A tryptophan, flanked by leucines and alanines, lies on the long helical face of the target, an ESAT-6-like protein from Actinomycetes. A 64-residue minibinder covers this face with two helices. All structures and outcomes here are computed, and no experiment supports what they suggest about binding.

Target sequence: MSEILVTFSAIQGAEGDVAATSQNINGQLDDLKSYLAPMVSTWTGAASENYQAKQKQWDEAAAELNAILAQIGKALGDAGQEFQAAENSNASIWA

Starting binder: MSEKDKKKLLRKAHRFLSDSEDFVEENISGARGGGISEEKLRGPDAVVEEIKALKKKLERLINA

Structure prediction before any mutation:
Amino acid sequence: MSEILVTFSAIQGAEGDVAATSQNINGQLDDLKSYLAPMVSTWTGAASENYQAKQKQWDEAAAELNAILAQIGKALGDAGQEFQAAENSNASIWA
Amino acid sequence: MSEKDKKKLLRKAHRFLSDSEDFVEENISGARGGGISEEKLRGPDAVVEEIKALKKKLERLINA
């Protein structure tokens, strides 16, 4: 009984921590991209393409994360009214 | 939703965090090599440590 409740709470807490960490990552990447912008603007050819490809790869992973968090949230709070981050705010986190 | 399905979703979140750790570290390395001060890099460095800690938390849940 209590082990089941602890597991549910722990998974719900982990979902929130992942969402918060994702926002922190995005903020820090924005800062880093600003620091790099003068240098990156001088890059040509393969260096520019490689950097853009890695950024695109990360953007796709971040979009997949939103779907993953929505699935976890739905599984944990399936009572219709318990769409915590899934309905109200999940679309705005990454859009 | 089965316990197997929950662990699968947690593994996907763990992979996102691993990809994010790598990408943030690459950007930190580029900024440090470009002369950006250690003071400005403390925030990004702290996020890398936050990612590592959260990955460990997810690993415990996945392996439980």

At the start, the binder's first helix sets Phe16 and Phe23 against that tryptophan, Trp58, while its second helix runs past the target's Gln28, Thr21 and Asp17. Each round mutates the baseline, meaning the best binder so far.

## Round 1: position 26

Glu26Leu is strongly favored by the calculation. On the first helix, the glutamate forms a salt bridge with target Lys54. Leucine gives up the charge pair but still lies against the lysine and also reaches target Tyr51. An aromatic ring and a lysine's hydrocarbon stem probably suit a nonpolar partner better than a carboxylate. Nearby, binder Asp19 gains a hydrogen bond to target Gln57. This variant becomes the baseline.

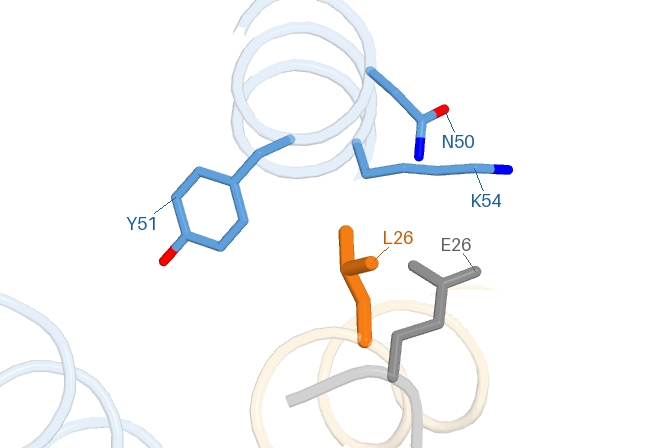
Glu26Leu beside target Tyr51 and Lys54, with the old side chain in gray, the new one in orange and target residues in blue. Dashes in these pictures mark polar contacts in a single prediction; a bond that most other predictions lack is treated as absent in the text.

## Round 2: position 23

Phe23Thr is predicted to destabilize the complex. The phenylalanine spans the target's Leu29, Lys33, Tyr51, Lys54, Gln55 and Trp58, whereas threonine reaches only Leu29 and Trp58. The small, partly polar side chain likely leaves a gap between the target's helices. The baseline keeps Phe23.

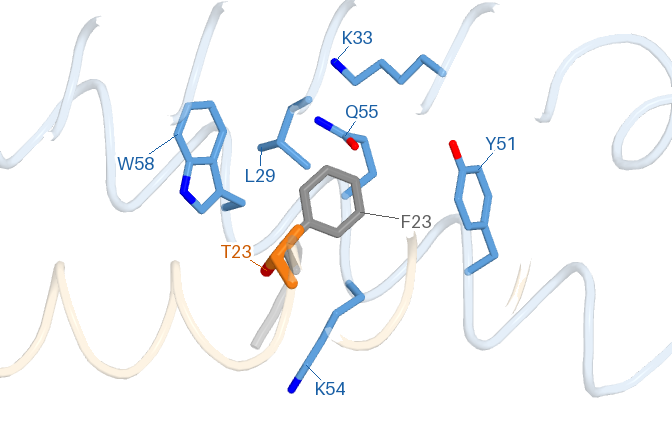
Phe23Thr among target Leu29, Tyr51, Lys54 and Trp58.

## Round 3: positions 19, 23 and 27

The calculation strongly disfavors Asp19His + Phe23Asn + Asn27Leu. These first-helix mutations replace the central ring and the side chains that hydrogen-bond to target Gln57 and Tyr51. The variant cannot be placed reliably on the target, so its contacts are unknown. Losing the ring probably contributes, given round 2, but the effects cannot be separated. The baseline stands.

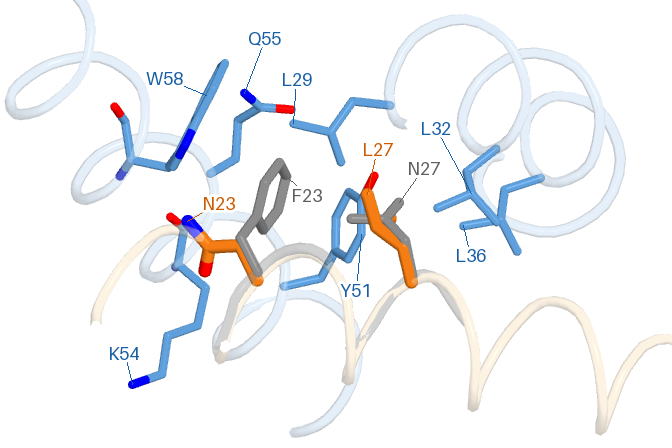
Asn27Leu and Phe23Asn, overlaid on the baseline's pose, with target Leu32, Leu36, Tyr51 and Trp58.

## Round 4: position 24

Val24Lys is predicted to destabilize the complex greatly. The valine, on the first helix, rests against target Leu29, and with lysine no dependable binding arrangement emerges. A likely reason is the cost of stripping water from a charged group in nonpolar surroundings. Valine stays.

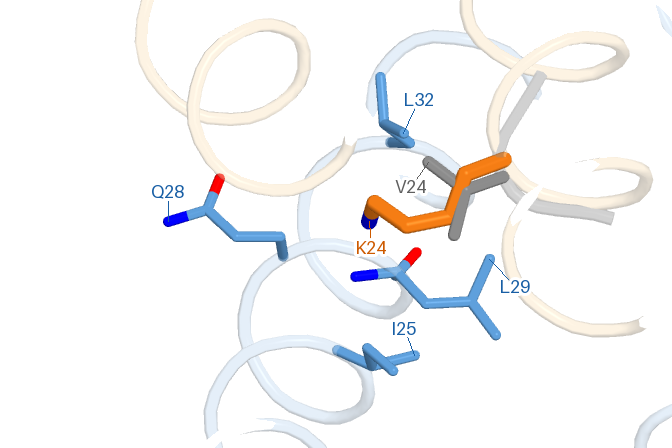
Val24Lys near target Ile25, Gln28, Leu29 and Leu32.

## Round 5: positions 7, 31 and 57

Lys7Ile + Ala31Glu + Lys57Met is heavily disfavored by the calculation. In the baseline, Lys7 has no lasting target partner, Ala31 grazes target Leu32 and Leu36, and Lys57 on the second helix pairs with target Asp17. The variant's placement is too uncertain to interpret. An acid beside the leucines and the missing salt bridge are both plausible costs, and none of the mutations is kept.

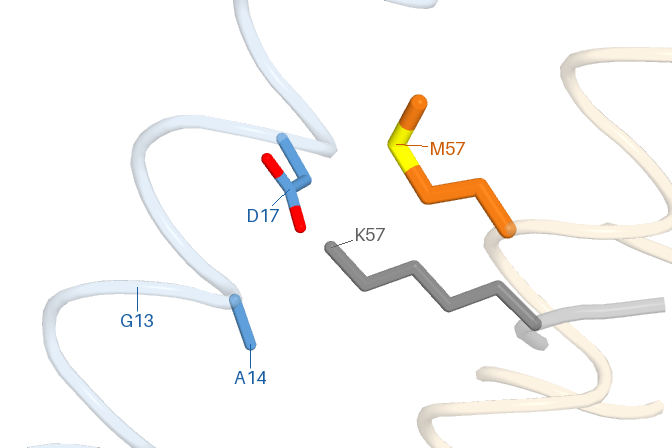
Lys57Met opposite target Gly13, Ala14 and Asp17.

## Round 6: positions 16 and 27

With Phe16Val + Asn27Ile, a large destabilization is predicted. Valine still meets target Ala61 and Leu65 and picks up Glu64, but loses the ring's reach to Ser22, Ile25 and Ala62. Isoleucine stays against target Leu32 and Leu36 but cannot supply asparagine's hydrogen bond to Tyr51. Either loss could matter, and the baseline retains both original residues.

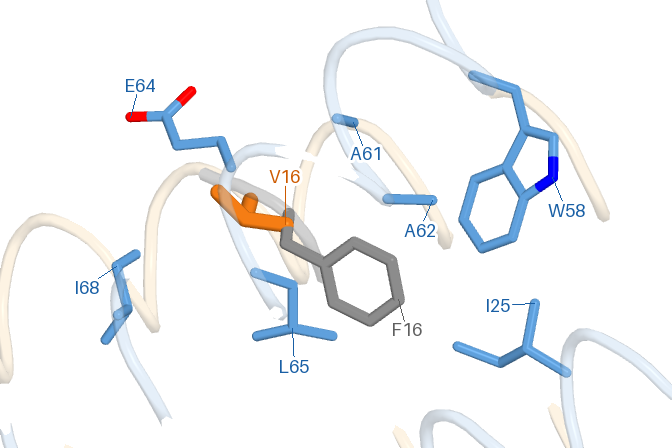
Phe16Val with target Ile25, Trp58, Ala61, Glu64 and Leu65.

## Round 7: position 24

The calculation disfavors Val24Phe. The ring extends beyond target Leu29 to Ile25, Gln28 and Leu32, while binder Ser20 loses touch with target Ile25. Touching more residues need not mean fitting better, and the ring may crowd a space suited to an aliphatic side chain. The baseline is unchanged.

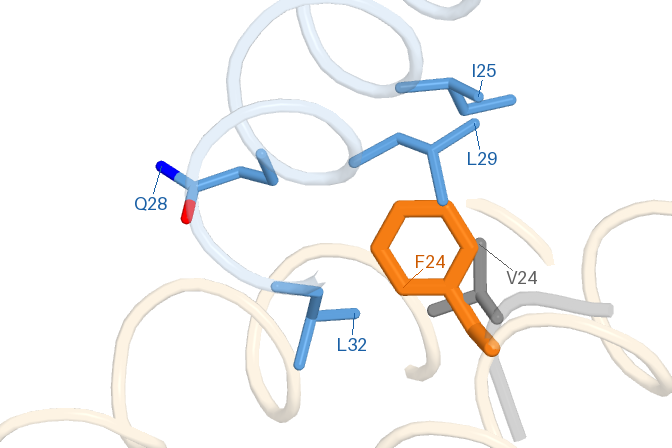
Val24Phe against target Ile25, Gln28, Leu29 and Leu32.

## Round 8: position 57

Lys57Arg leaves predicted stability about the same. Both side chains are long and positively charged, and each forms a salt bridge with target Asp17, so they appear to do the same job. Lysine remains in the baseline.

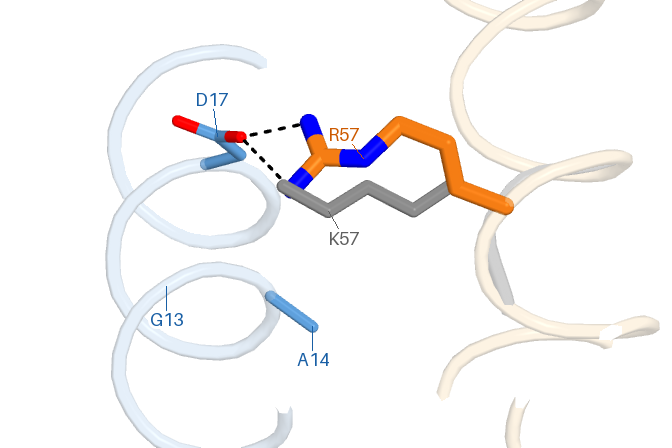
Lys57Arg beside target Ala14 and Asp17.

## Round 9: positions 26, 54 and 58

Leu26Gly + Leu54Asp + Leu58Pro is predicted to destabilize the complex severely. Glycine has no side chain to cover target Tyr51 and Lys54. On the second helix, aspartate gives up leucine's contact with target Val18 and, although it hydrogen-bonds to target Thr21, brings a negative charge close to target Asp17. Proline loses a light contact with target Ala14 and Val18 and may distort the helix. Any of these could contribute, and all are dropped.

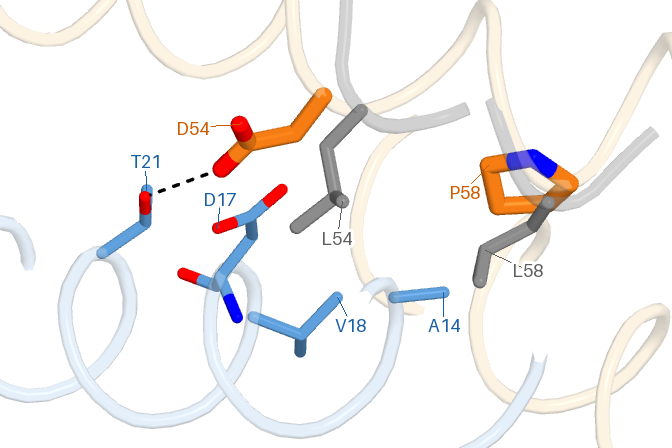
Leu54Asp and Leu58Pro facing target Ala14, Asp17, Val18 and Thr21.

## Round 10: positions 6, 44 and 57

Lys6Gly + Pro44Asp + Lys57Asn is strongly disfavored by the calculation. Glycine keeps only a trace of lysine's contact with target Ile11, while aspartate, like proline, lies against target Leu32. Asparagine, short and neutral, loses the salt bridge to target Asp17. Round 5 also removes that bridge, but neither round isolates its value. The baseline holds.

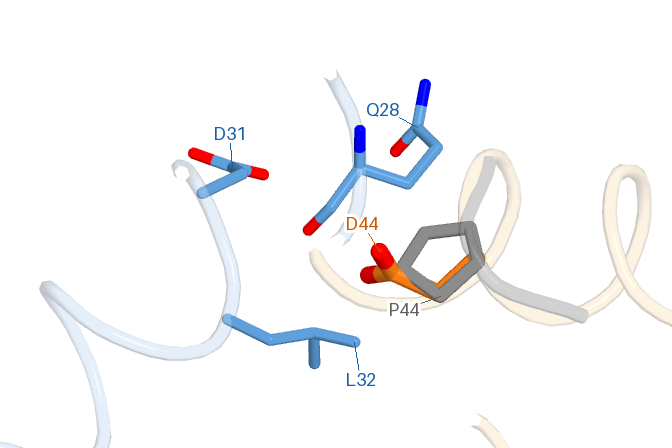
Pro44Asp near target Gln28, Asp31 and Leu32.

## Round 11: positions 6 and 30

Lys6Leu + Gly30Leu is predicted to stabilize the complex. Near the start of the first helix, position 6 moves from target Ile11 to Ile72. Toward the other end, where glycine only skims the surface, leucine settles against target Leu36, Trp43 and Tyr51. Added nonpolar burial is a likely explanation, though the share due to each leucine is unknown. Both enter the baseline.

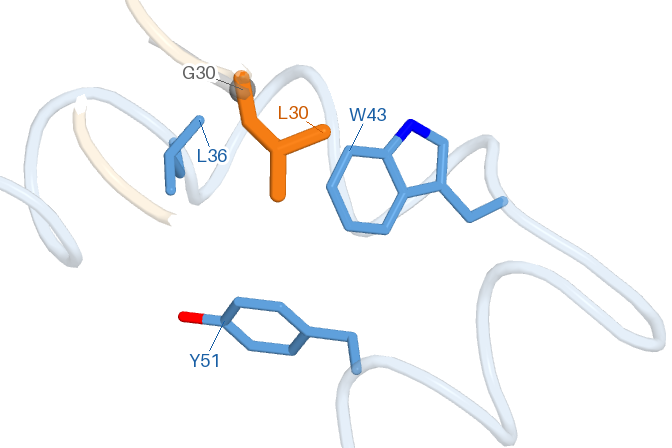
Gly30Leu with target Leu36, Trp43 and Tyr51.

## Round 12: positions 13, 17 and 34

The calculation disfavors Ala13Val + Leu17Pro + Gly34Lys. Valine expands alanine's faint contact with target Ile68 into packing against Val18, Leu65 and Ile68, and lysine meets target Met39 more fully than glycine. Proline loses leucine's slight contact with target Val18 and Thr21. The contacts alone do not explain the result, but proline lacks a backbone hydrogen-bond donor and may disrupt the middle of the first helix. Nothing is carried forward.

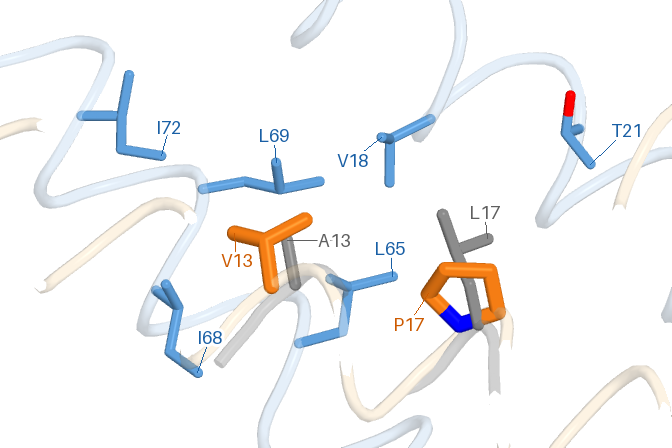
Ala13Val and Leu17Pro near target Val18, Thr21, Leu65 and Ile68.

## Round 13: position 24

Val24Leu makes little difference to predicted stability. Leucine keeps the contact with target Leu29 and adds Ile25. Taken with the lysine and phenylalanine variants, this suggests room for a somewhat larger aliphatic group, with less tolerance for a ring or a positive charge. The baseline keeps valine.

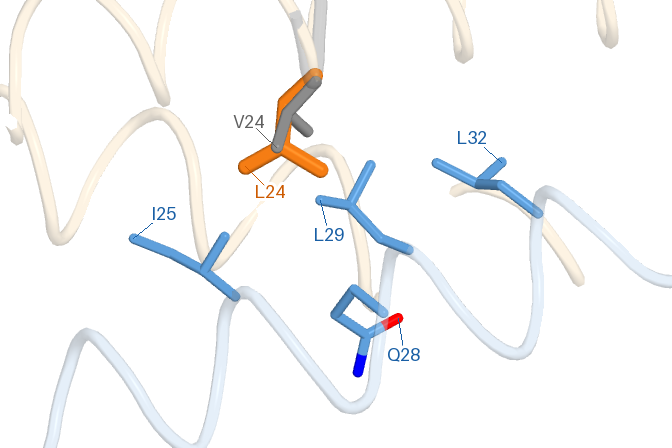
Val24Leu beside target Ile25 and Leu29.

## Round 14: positions 19, 36 and 61

Asp19Ile + Ile36Val + Leu61Ile is favored by the calculation. Position 19 trades its hydrogen bond to target Gln57 for packing across Gln57, Trp58 and Ala61. In the binder's loop, valine preserves the contact with target Tyr35, while position 61 keeps target Ala10 and loses Ile11. The nonpolar cover beside the tryptophan recalls round 1, but no variant tests it alone. All three mutations join the baseline.

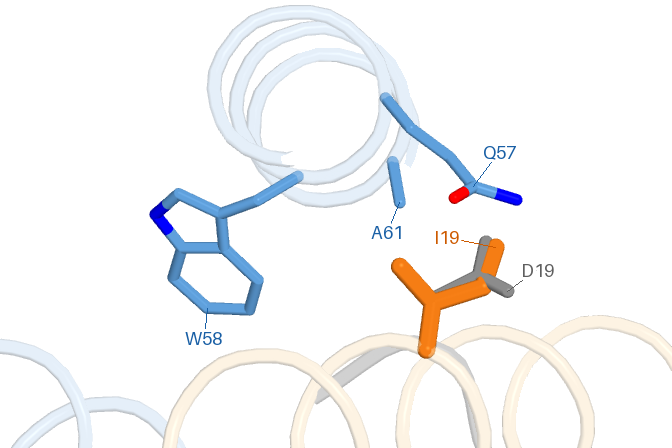
Asp19Ile against target Gln57, Trp58 and Ala61.

## Round 15: positions 26 and 44

The calculation is essentially indifferent to Leu26Ile + Pro44Ser. Isoleucine covers target Tyr51 and Lys54 as leucine does. On the second helix, serine stays against target Leu32 and replaces proline's packing against Gln28 with hydrogen bonding. Both may be even trades, or their effects may cancel. Neither is adopted.

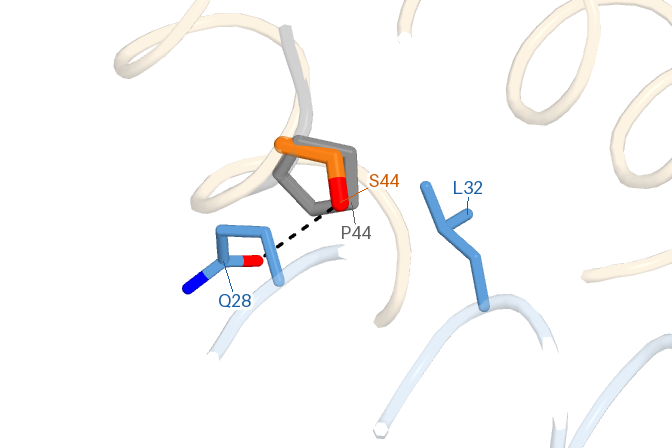
Pro44Ser next to target Gln28 and Leu32.

## Round 16: positions 6 and 10

For Leu6Phe + Leu10Lys, the predicted destabilization is large. In the current baseline, Leu6 nestles among target Phe8, Ile11, Ile72 and Ala75, whereas phenylalanine meets only Val6 and Ile11. Lysine at position 10 loses leucine's contact with target Ile11. Binder Met1 and Leu9 also change partners, suggesting that the added bulk, the charge or both shift this end of the interface. The baseline is retained.

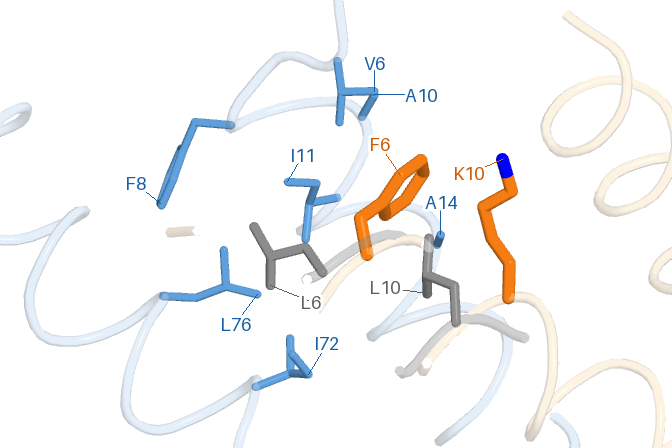
Leu6Phe and Leu10Lys among target Val6, Phe8, Ile11 and Ile72.

## The resulting design

The best design is the round 14 variant, which the calculation strongly favors over the start. It carries Lys6Leu + Asp19Ile + Glu26Leu + Gly30Leu + Ile36Val + Leu61Ile.

Final binder: MSEKDLKKLLRKAHRFLSISEDFVELNISLARGGGVSEEKLRGPDAVVEEIKALKKKLERIINA

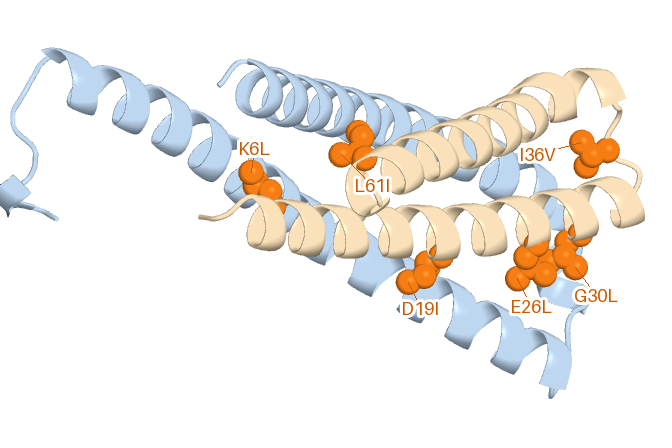
The whole final complex, with the target in pale blue, the binder in pale orange and side chains that differ from the start as orange spheres.

The predictions favor a long, mostly nonpolar stripe on the binder's first helix. The clearest evidence supports a large ring at position 23 against target Trp58, leucine or isoleucine at 26 over target Tyr51 and Lys54, and valine or leucine at 24 beside target Leu29. Combined mutations lend less direct support to the binder's Phe16, Ile19 and leucines at 6, 10 and 30, and to Asn27 as a hydrogen-bond partner for target Tyr51. On the second helix, the favored designs keep leucine at 54 against target Val18 and a positive charge at 57 opposite target Asp17, where lysine and arginine serve about equally.

The predictions argue against shrinking the binder's Phe23 or placing lysine or phenylalanine at 24. With less certainty about individual causes, they also discourage acids at 31 and 54, a ring at 6, lysine at 10, and prolines within the helices at 17 and 58.